Target, a DUF1801 domain-containing protein from Micrococcaceae: MATIADIRVIAAALPQLEEGIGGYGSGAKWSVPRGMVIWRRPLGKADTKRLVDQGQPVPRGEIYAVRTASEIAKKELIDAFGELFFDIQHLTGTDIVLFHLEHIKIDQLREVIIEGWLARVSSTTANAWRETLPGQ

Starting binder, a nanobody: EVQLVESGGGLVQAGGSLRLSCAASGSISGFDLARWYRQAPGKQRELVASIGILGLTIYVDSVKGRFTISRDNAENTLYLQMNSLKPEDTAVYYCWDLPDPRNGIYYWGQGTQVTVSS

A model of the two together, with the target as the first chain:
């Protein structure tokens, strides 16, 4: 089970990824200059109503959003790990996927944050970071 | 254009082993986030194994302990070692690769048939 402290540890290891406070519904977010990578994203009333109208379960708990490499990468992630990752109508067509922080293991959380971060940094930043990894 | 080419499939008796390979054509691109899927006749394609950017491996329960996903960056190749094969492992196996998350482009292989006889 992962916590917000785990996000902070992971983000501290990724260049340019800065913690802040989101303006919508307040809560933690982590951004690079090109945009947000991961942020707390609770469902609003409109989101909840759409799920009920579609006959789908309403997710509960600490919901976070994370960027993926593309809309297609998002769909493949949901297809592969649908117990962890989900979409809502408001985010259809975007590269943003939702998950419950308390359900994801720390190692998988690290992998998905890195995917979103890589998608949002320059090749120079990405390559420099790769040089710091073991076996590179 | 980049293609993924699977090899190493075939007919094997139950309890046997196979090693699948997936080679990426073109320049050195790598397997940052890579997966094996399989599809049995009349069924939906399902995840078998995944290997992440930092090397985290994830397996579906039905293959855990029997299959091992790995990659070799020097050979630009993804592997699936399949041990203790069962008839229910019979399927077409596909590799999937997202070589660079920054551009969001991913690739599917053409598939290789694995048939496990009793």

The site was mostly helical. It combined the target's acidic Glu76, Glu111 and Glu115 with nonpolar Phe81, Ile114, Leu118 and Trp129, and included Ser123 and Arg130. The binder's CDR2 loop lay against target Glu111, CDR1 reached Glu76 and Arg130, and CDR3 met Leu118.

Structures were modelled, and every statement about binding came from a computed assessment of the interface, not a measurement. Residues were numbered sequentially along each chain, without an antibody scheme. Each step edited the working design, the best binder so far, and was compared with it.

## Step 1

Changing Leu54 to Arg in CDR2 sharply decreased predicted affinity. The leucine had rested against target Arg110, Glu111, Ile114, Trp129 and Leu133. The edited binder could not be placed reliably, perhaps because this partly nonpolar patch accommodated a charge poorly.

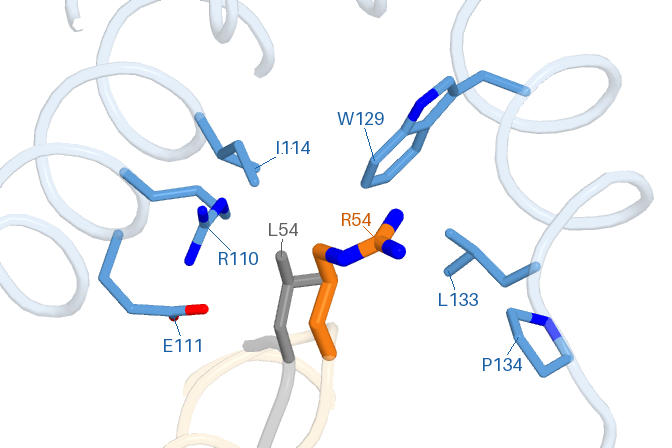
Leu54 to Arg near target Ile114, Trp129 and Leu133, with the old side chain gray, the new one orange and target residues blue. These views use one predicted model apiece and draw its polar contacts as dashes; some don't hold up in repeat predictions, and the text doesn't count them.

## Step 2

Arg102 to Ala, in CDR3, was computed to be strongly unfavorable. The arginine had lain against target Leu118 and Ser123. Shortening it probably removed support for the loop, and no dependable binding arrangement emerged.

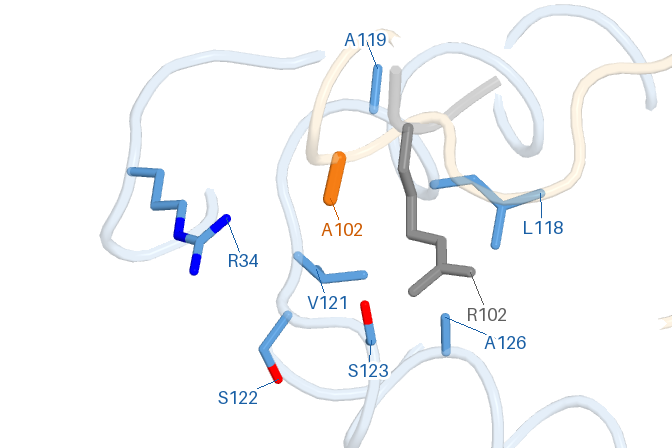
Arg102 to Ala near target Leu118 and Ser123.

## Step 3

With Arg35 to Val in CDR1, predicted affinity decreased. The arginine had hydrogen-bonded to the backbone of target Glu76, which a valine side chain cannot do. The binder's placement became uncertain.

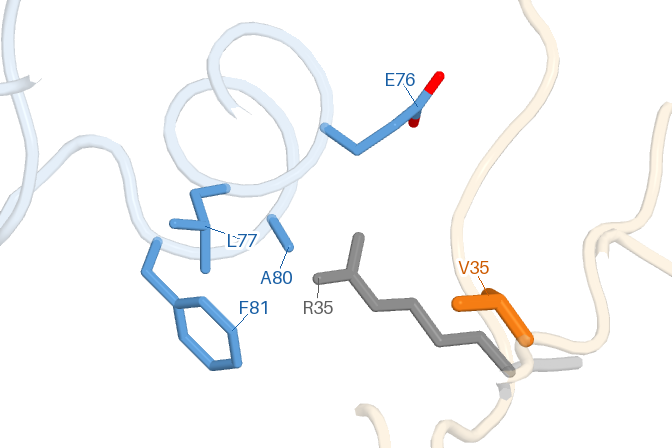
Arg35 to Val beside target Glu76 and Leu77.

## Step 4

Ile53 to Lys, in CDR2, brought a large decrease in predicted affinity. The isoleucine had nestled among target Ile114, Glu115, Leu118 and Trp129. Lysine gave no convincing complex, suggesting that burying its charge cost more than nearby acids could repay.

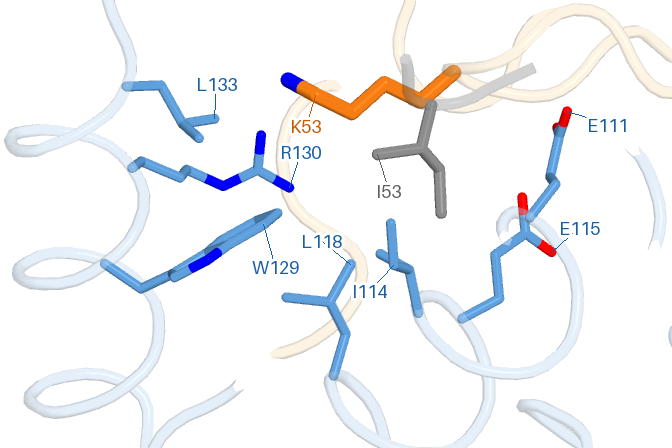
Ile53 to Lys among target Ile114, Leu118 and Trp129.

## Step 5

The CDR3 edits Trp96 to Ile and Gly104 to Val were together computed to be unfavorable. Position 96 lost its contact with target Glu76, while Val104 settled against target Ser70. Binder Arg35 gained a salt bridge to Glu76, but nonpolar contacts from binder Leu47 and Ile53 to target Ala80, Phe81 and Ile114 were lost, possibly outweighing the gains.

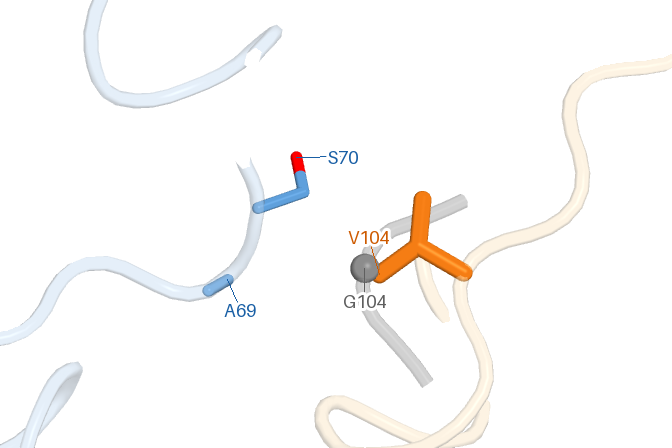
Gly104 to Val beside target Ala69 and Ser70.

## Step 6

Changing Gly52 to Lys in CDR2 sharply increased predicted affinity. Glycine had only grazed target Glu111, whereas lysine formed salt bridges with target Glu76 and Glu115, apparently filling an acidic gap with a complementary charge.

The binder also shifted. Its Arg35, Ser50 and Leu47 engaged Glu76 through a salt bridge, a hydrogen bond and packing, respectively. Leu47 left target Ala80 and Phe81, and binder Leu54 left target Trp129. Lys52 entered the working design.

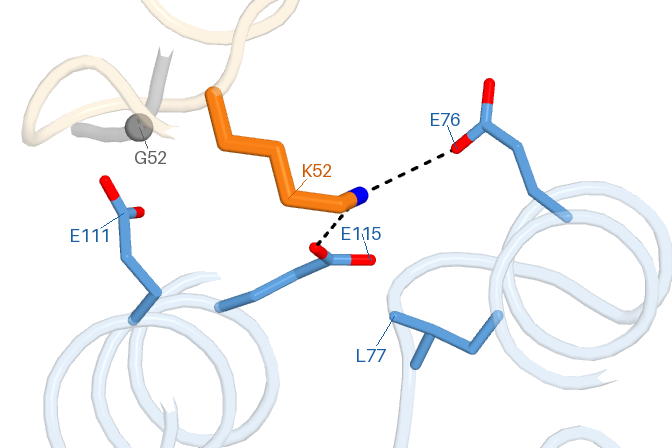
Gly52 to Lys among target Glu76, Glu111 and Glu115.

## Step 7

Ser29 to Phe in CDR1, with Arg102 to Ala in CDR3, was computed to be favorable. Serine had scarcely reached the target, while phenylalanine lay against its Arg130 and Glu131. Ala102 kept contact with target Ala119, and binder Asp100 gained a hydrogen bond to target Ser123.

In the shifted complex, binder Arg102 had sat near target Arg34. Relieving that repulsion might explain the contrast with step 2, although neither edit could be credited separately. Both were carried forward.

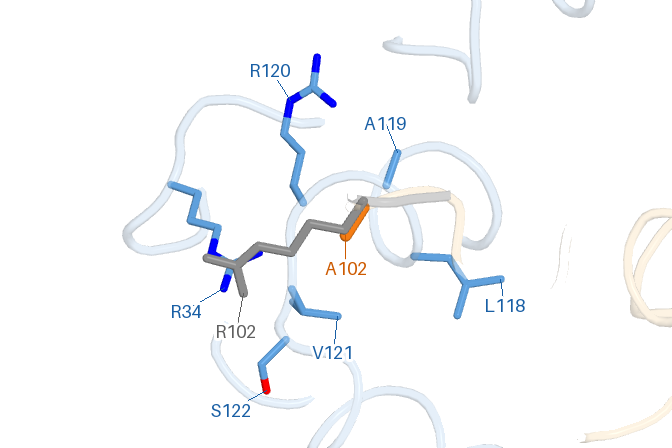
Arg102 to Ala near target Arg34 and Ala119.

## Step 8

Leu33 to Arg in CDR1 and Leu98 to Gln in CDR3 together greatly decreased predicted affinity. Arg33 kept the leucine's contact with target Glu115 and added a salt bridge, while position 98 still only brushed target Ala69. Binder Ile58 lost touch with target Ala80, but the contacts did not explain so large a decrease.

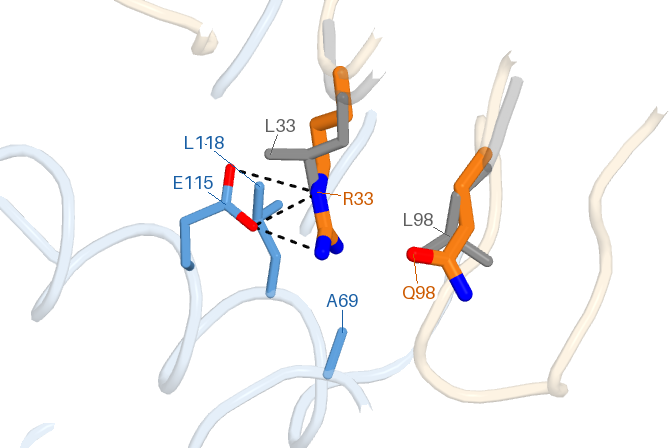
Leu33 to Arg and Leu98 to Gln, with target Ala69, Glu115 and Leu118.

## Step 9

With Asp32 to Ser in CDR1, predicted affinity increased. A salt bridge to target Arg130 became a hydrogen bond, and binder Ile53 gained contact with target Leu118. The small, neutral serine may have been cheaper to strip of water while still offering a polar partner. The working design took on Ser32.

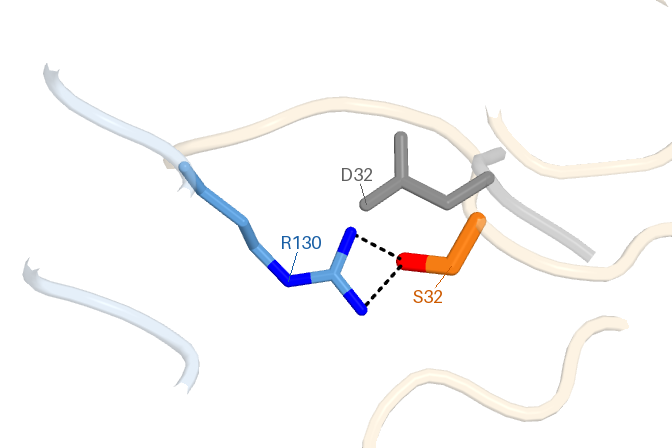
Asp32 to Ser beside target Arg130.

## Step 10

Pairing Phe29 to Tyr with Ile58 to Pro in CDR2 was computed to be strongly unfavorable. Tyrosine hydrogen-bonded to target Glu131 but left Arg130, and proline retained target Phe81 but lost Ala80. Binder Leu33 and Asn73 also parted from target Glu115 and Gln136, respectively. Proline may have strained the backbone, though its effect was not isolated.

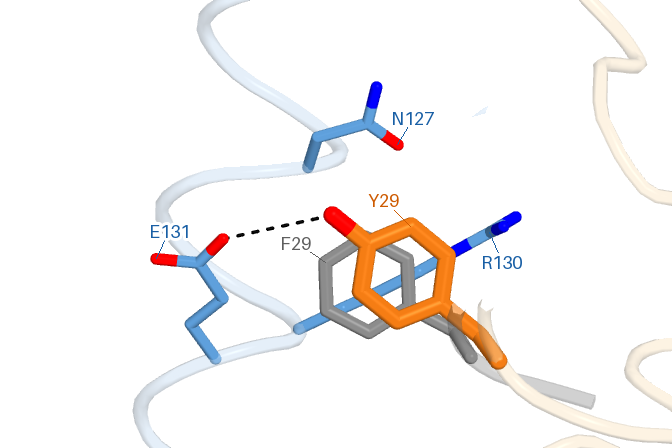
Phe29 to Tyr near target Asn127, Arg130 and Glu131.

## Step 11

After Phe29 to Ala and Ile58 to Leu, predicted affinity decreased. Alanine gave up the ring's contacts with target Asn127, Arg130 and Glu131. Leucine stayed on target Phe81 but traded Ala80 for Glu76. Either change could have contributed.

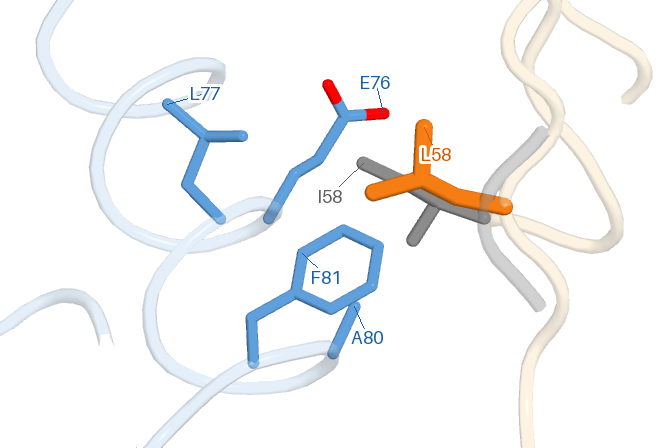
Ile58 to Leu near target Glu76, Ala80 and Phe81.

## Step 12

The CDR1 pair Phe29 to Tyr and Arg35 to Ser was computed to be unfavorable. Tyrosine preserved the ring's contacts and added a hydrogen bond to target Glu131. Serine lost the salt bridge to target Glu76, for which a new hydrogen bond from binder Tyr37 may have been a poor substitute. Binder Leu33 also left target Glu115.

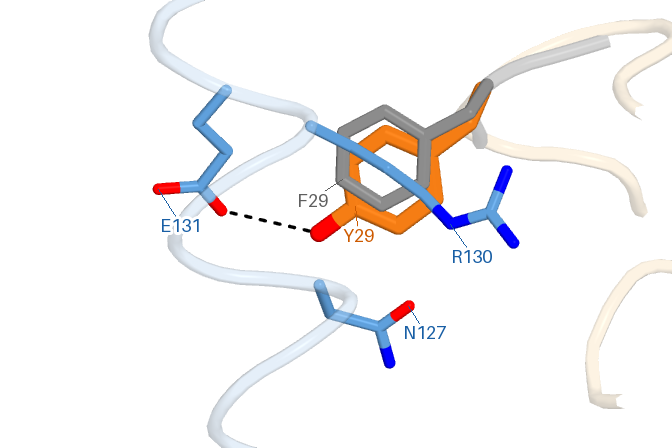
Phe29 to Tyr beside target Asn127, Arg130 and Glu131.

## Step 13

Asp100 to Ala, in CDR3, greatly decreased predicted affinity. The aspartate had hydrogen-bonded to target Ser123. With alanine the complex could not be modelled confidently, suggesting that this bond helped position the loop.

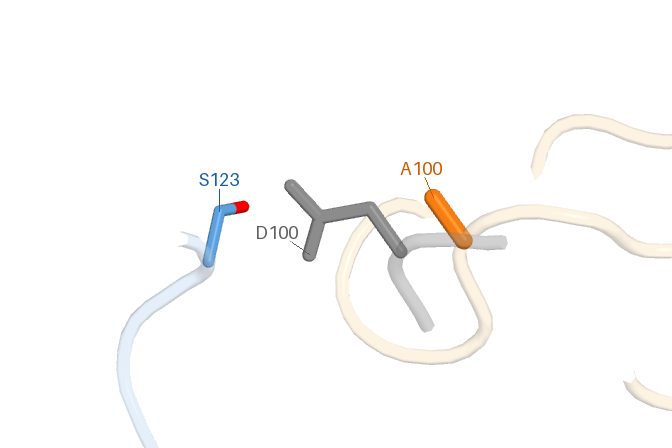
Asp100 to Ala beside target Ser123.

## Step 14

For Phe29 to Asp, predicted affinity decreased steeply. The ring had covered target Asn127, Arg130 and Glu131, whereas aspartate made no lasting contact. It probably offered too little surface, and Glu131 may have repelled it.

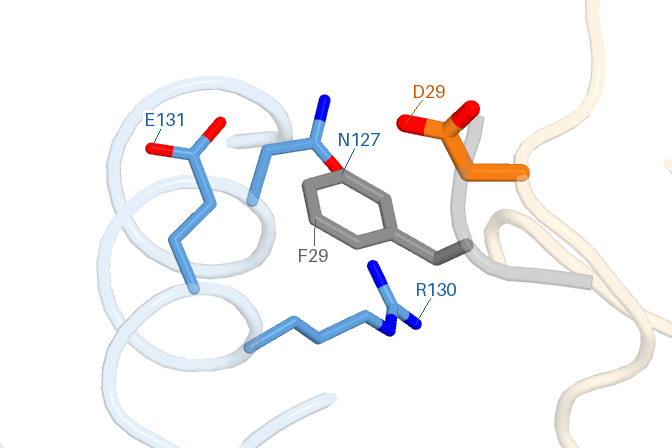
Phe29 to Asp near target Asn127, Arg130 and Glu131.

## Step 15

Gly55 to Asp, in CDR2, left predicted affinity about the same. The backbone hydrogen bond to target Glu111, which needed no side chain, survived, although binder Asn73 lost contact with target Gln136. The working design kept glycine.

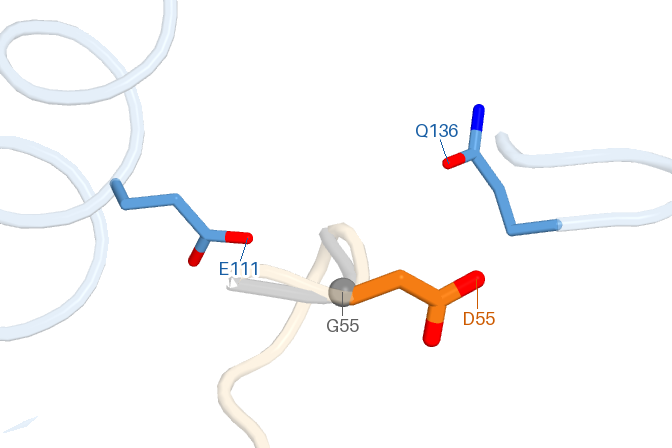
Gly55 to Asp, with target Glu111 and Gln136.

## Step 16

Together, Phe29 to Ile and Leu54 to Thr were computed to be highly unfavorable. The ring had rested on target Asn127, Arg130 and Glu131, and the leucine on target Arg110, Glu111 and Ile114. No reliable placement remained, possibly because the smaller, beta-branched replacements fitted these patches poorly.

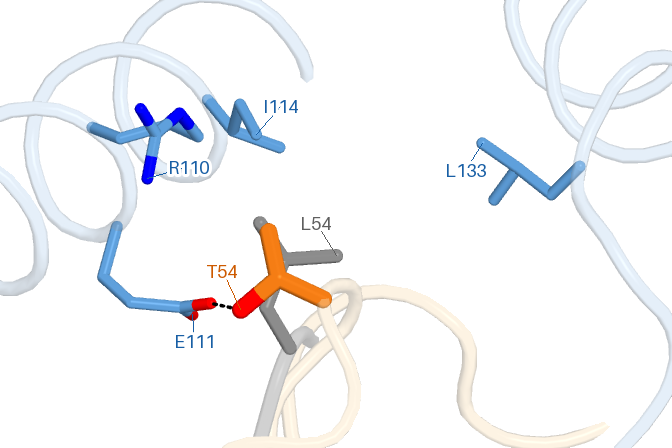
Leu54 to Thr near target Arg110, Glu111 and Ile114.

## Step 17

With Phe29 to Trp and Ala102 to Met, predicted affinity was essentially unchanged. Tryptophan retained the ring's contacts and hydrogen-bonded to target Asn127. Methionine reached beyond target Ala119 to Arg34, Arg120, Val121 and Ser122, while binder Asn103 lost its hydrogen bond to target Ser123. The added contact brought no net computed benefit, and neither edit was kept.

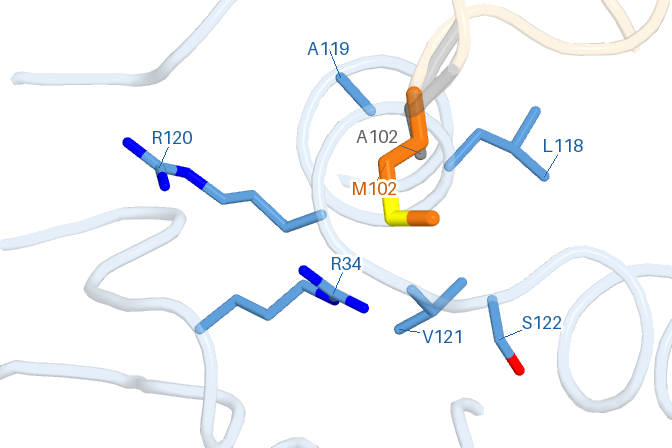
Ala102 to Met near target Arg34, Ala119 and Val121.

## Step 18

Combining Arg35 to Tyr with Gly55 to Tyr caused a large decrease in predicted affinity. Tyr35 only skimmed target Ala73 and Glu76, forfeiting the salt bridge, while Tyr55 kept the backbone bond to target Glu111. Binder Asn103 lost its bond to target Ser123. The missing charge was a plausible cause, but bulk at position 55 could not be excluded.

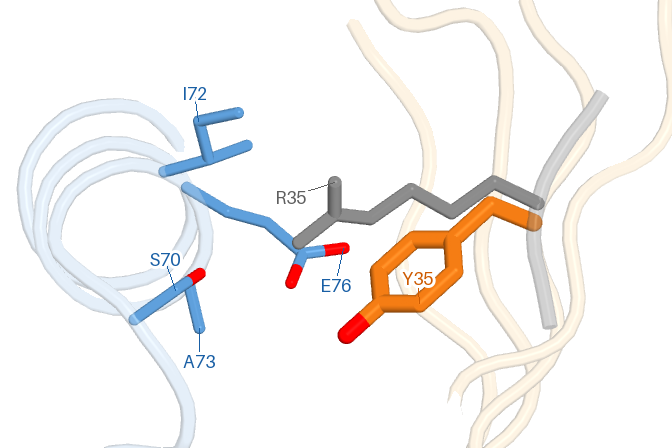
Arg35 to Tyr near target Ala73 and Glu76.

## Final design

The best design was the one from step 9, carrying Ser29 to Phe, Asp32 to Ser, Gly52 to Lys and Arg102 to Ala. Its predicted affinity was far above that of the start, and its interface was modelled with confidence.

Final sequence: EVQLVESGGGLVQAGGSLRLSCAASGSIFGFSLARWYRQAPGKQRELVASIKILGLTIYVDSVKGRFTISRDNAENTLYLQMNSLKPEDTAVYYCWDLPDPANGIYYWGQGTQVTVSS

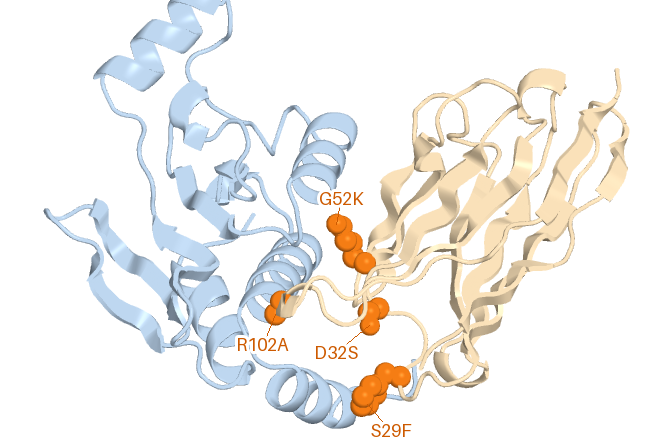
The whole final complex, with the target pale blue, the binder pale orange and side chains that differ from the start as orange spheres.

The predictions favored positive charge facing the target's acids, with binder Lys52 bridging target Glu76 and Glu115 and binder Arg35 also pairing with Glu76. Alongside these, they favored nonpolar binder Ile53 and Leu54 against the patch around target Ile114, with the CDR2 backbone bonded to target Glu111.

Near target Arg130, they preferred an aromatic ring at binder position 29 and serine over aspartate at 32. In CDR3, they favored a hydrogen-bonding Asp100 facing target Ser123. Binder position 102 depended on context, with alanine accepted in the presence of Lys52 and Phe29.

The computed results argued against positive charge at binder positions 53 and 54, aspartate at 29, and removing Arg35 or Asp100. Edits at 33, 58, 96, 98 and 104 appeared only in unfavorable pairs, so their individual costs remained unresolved.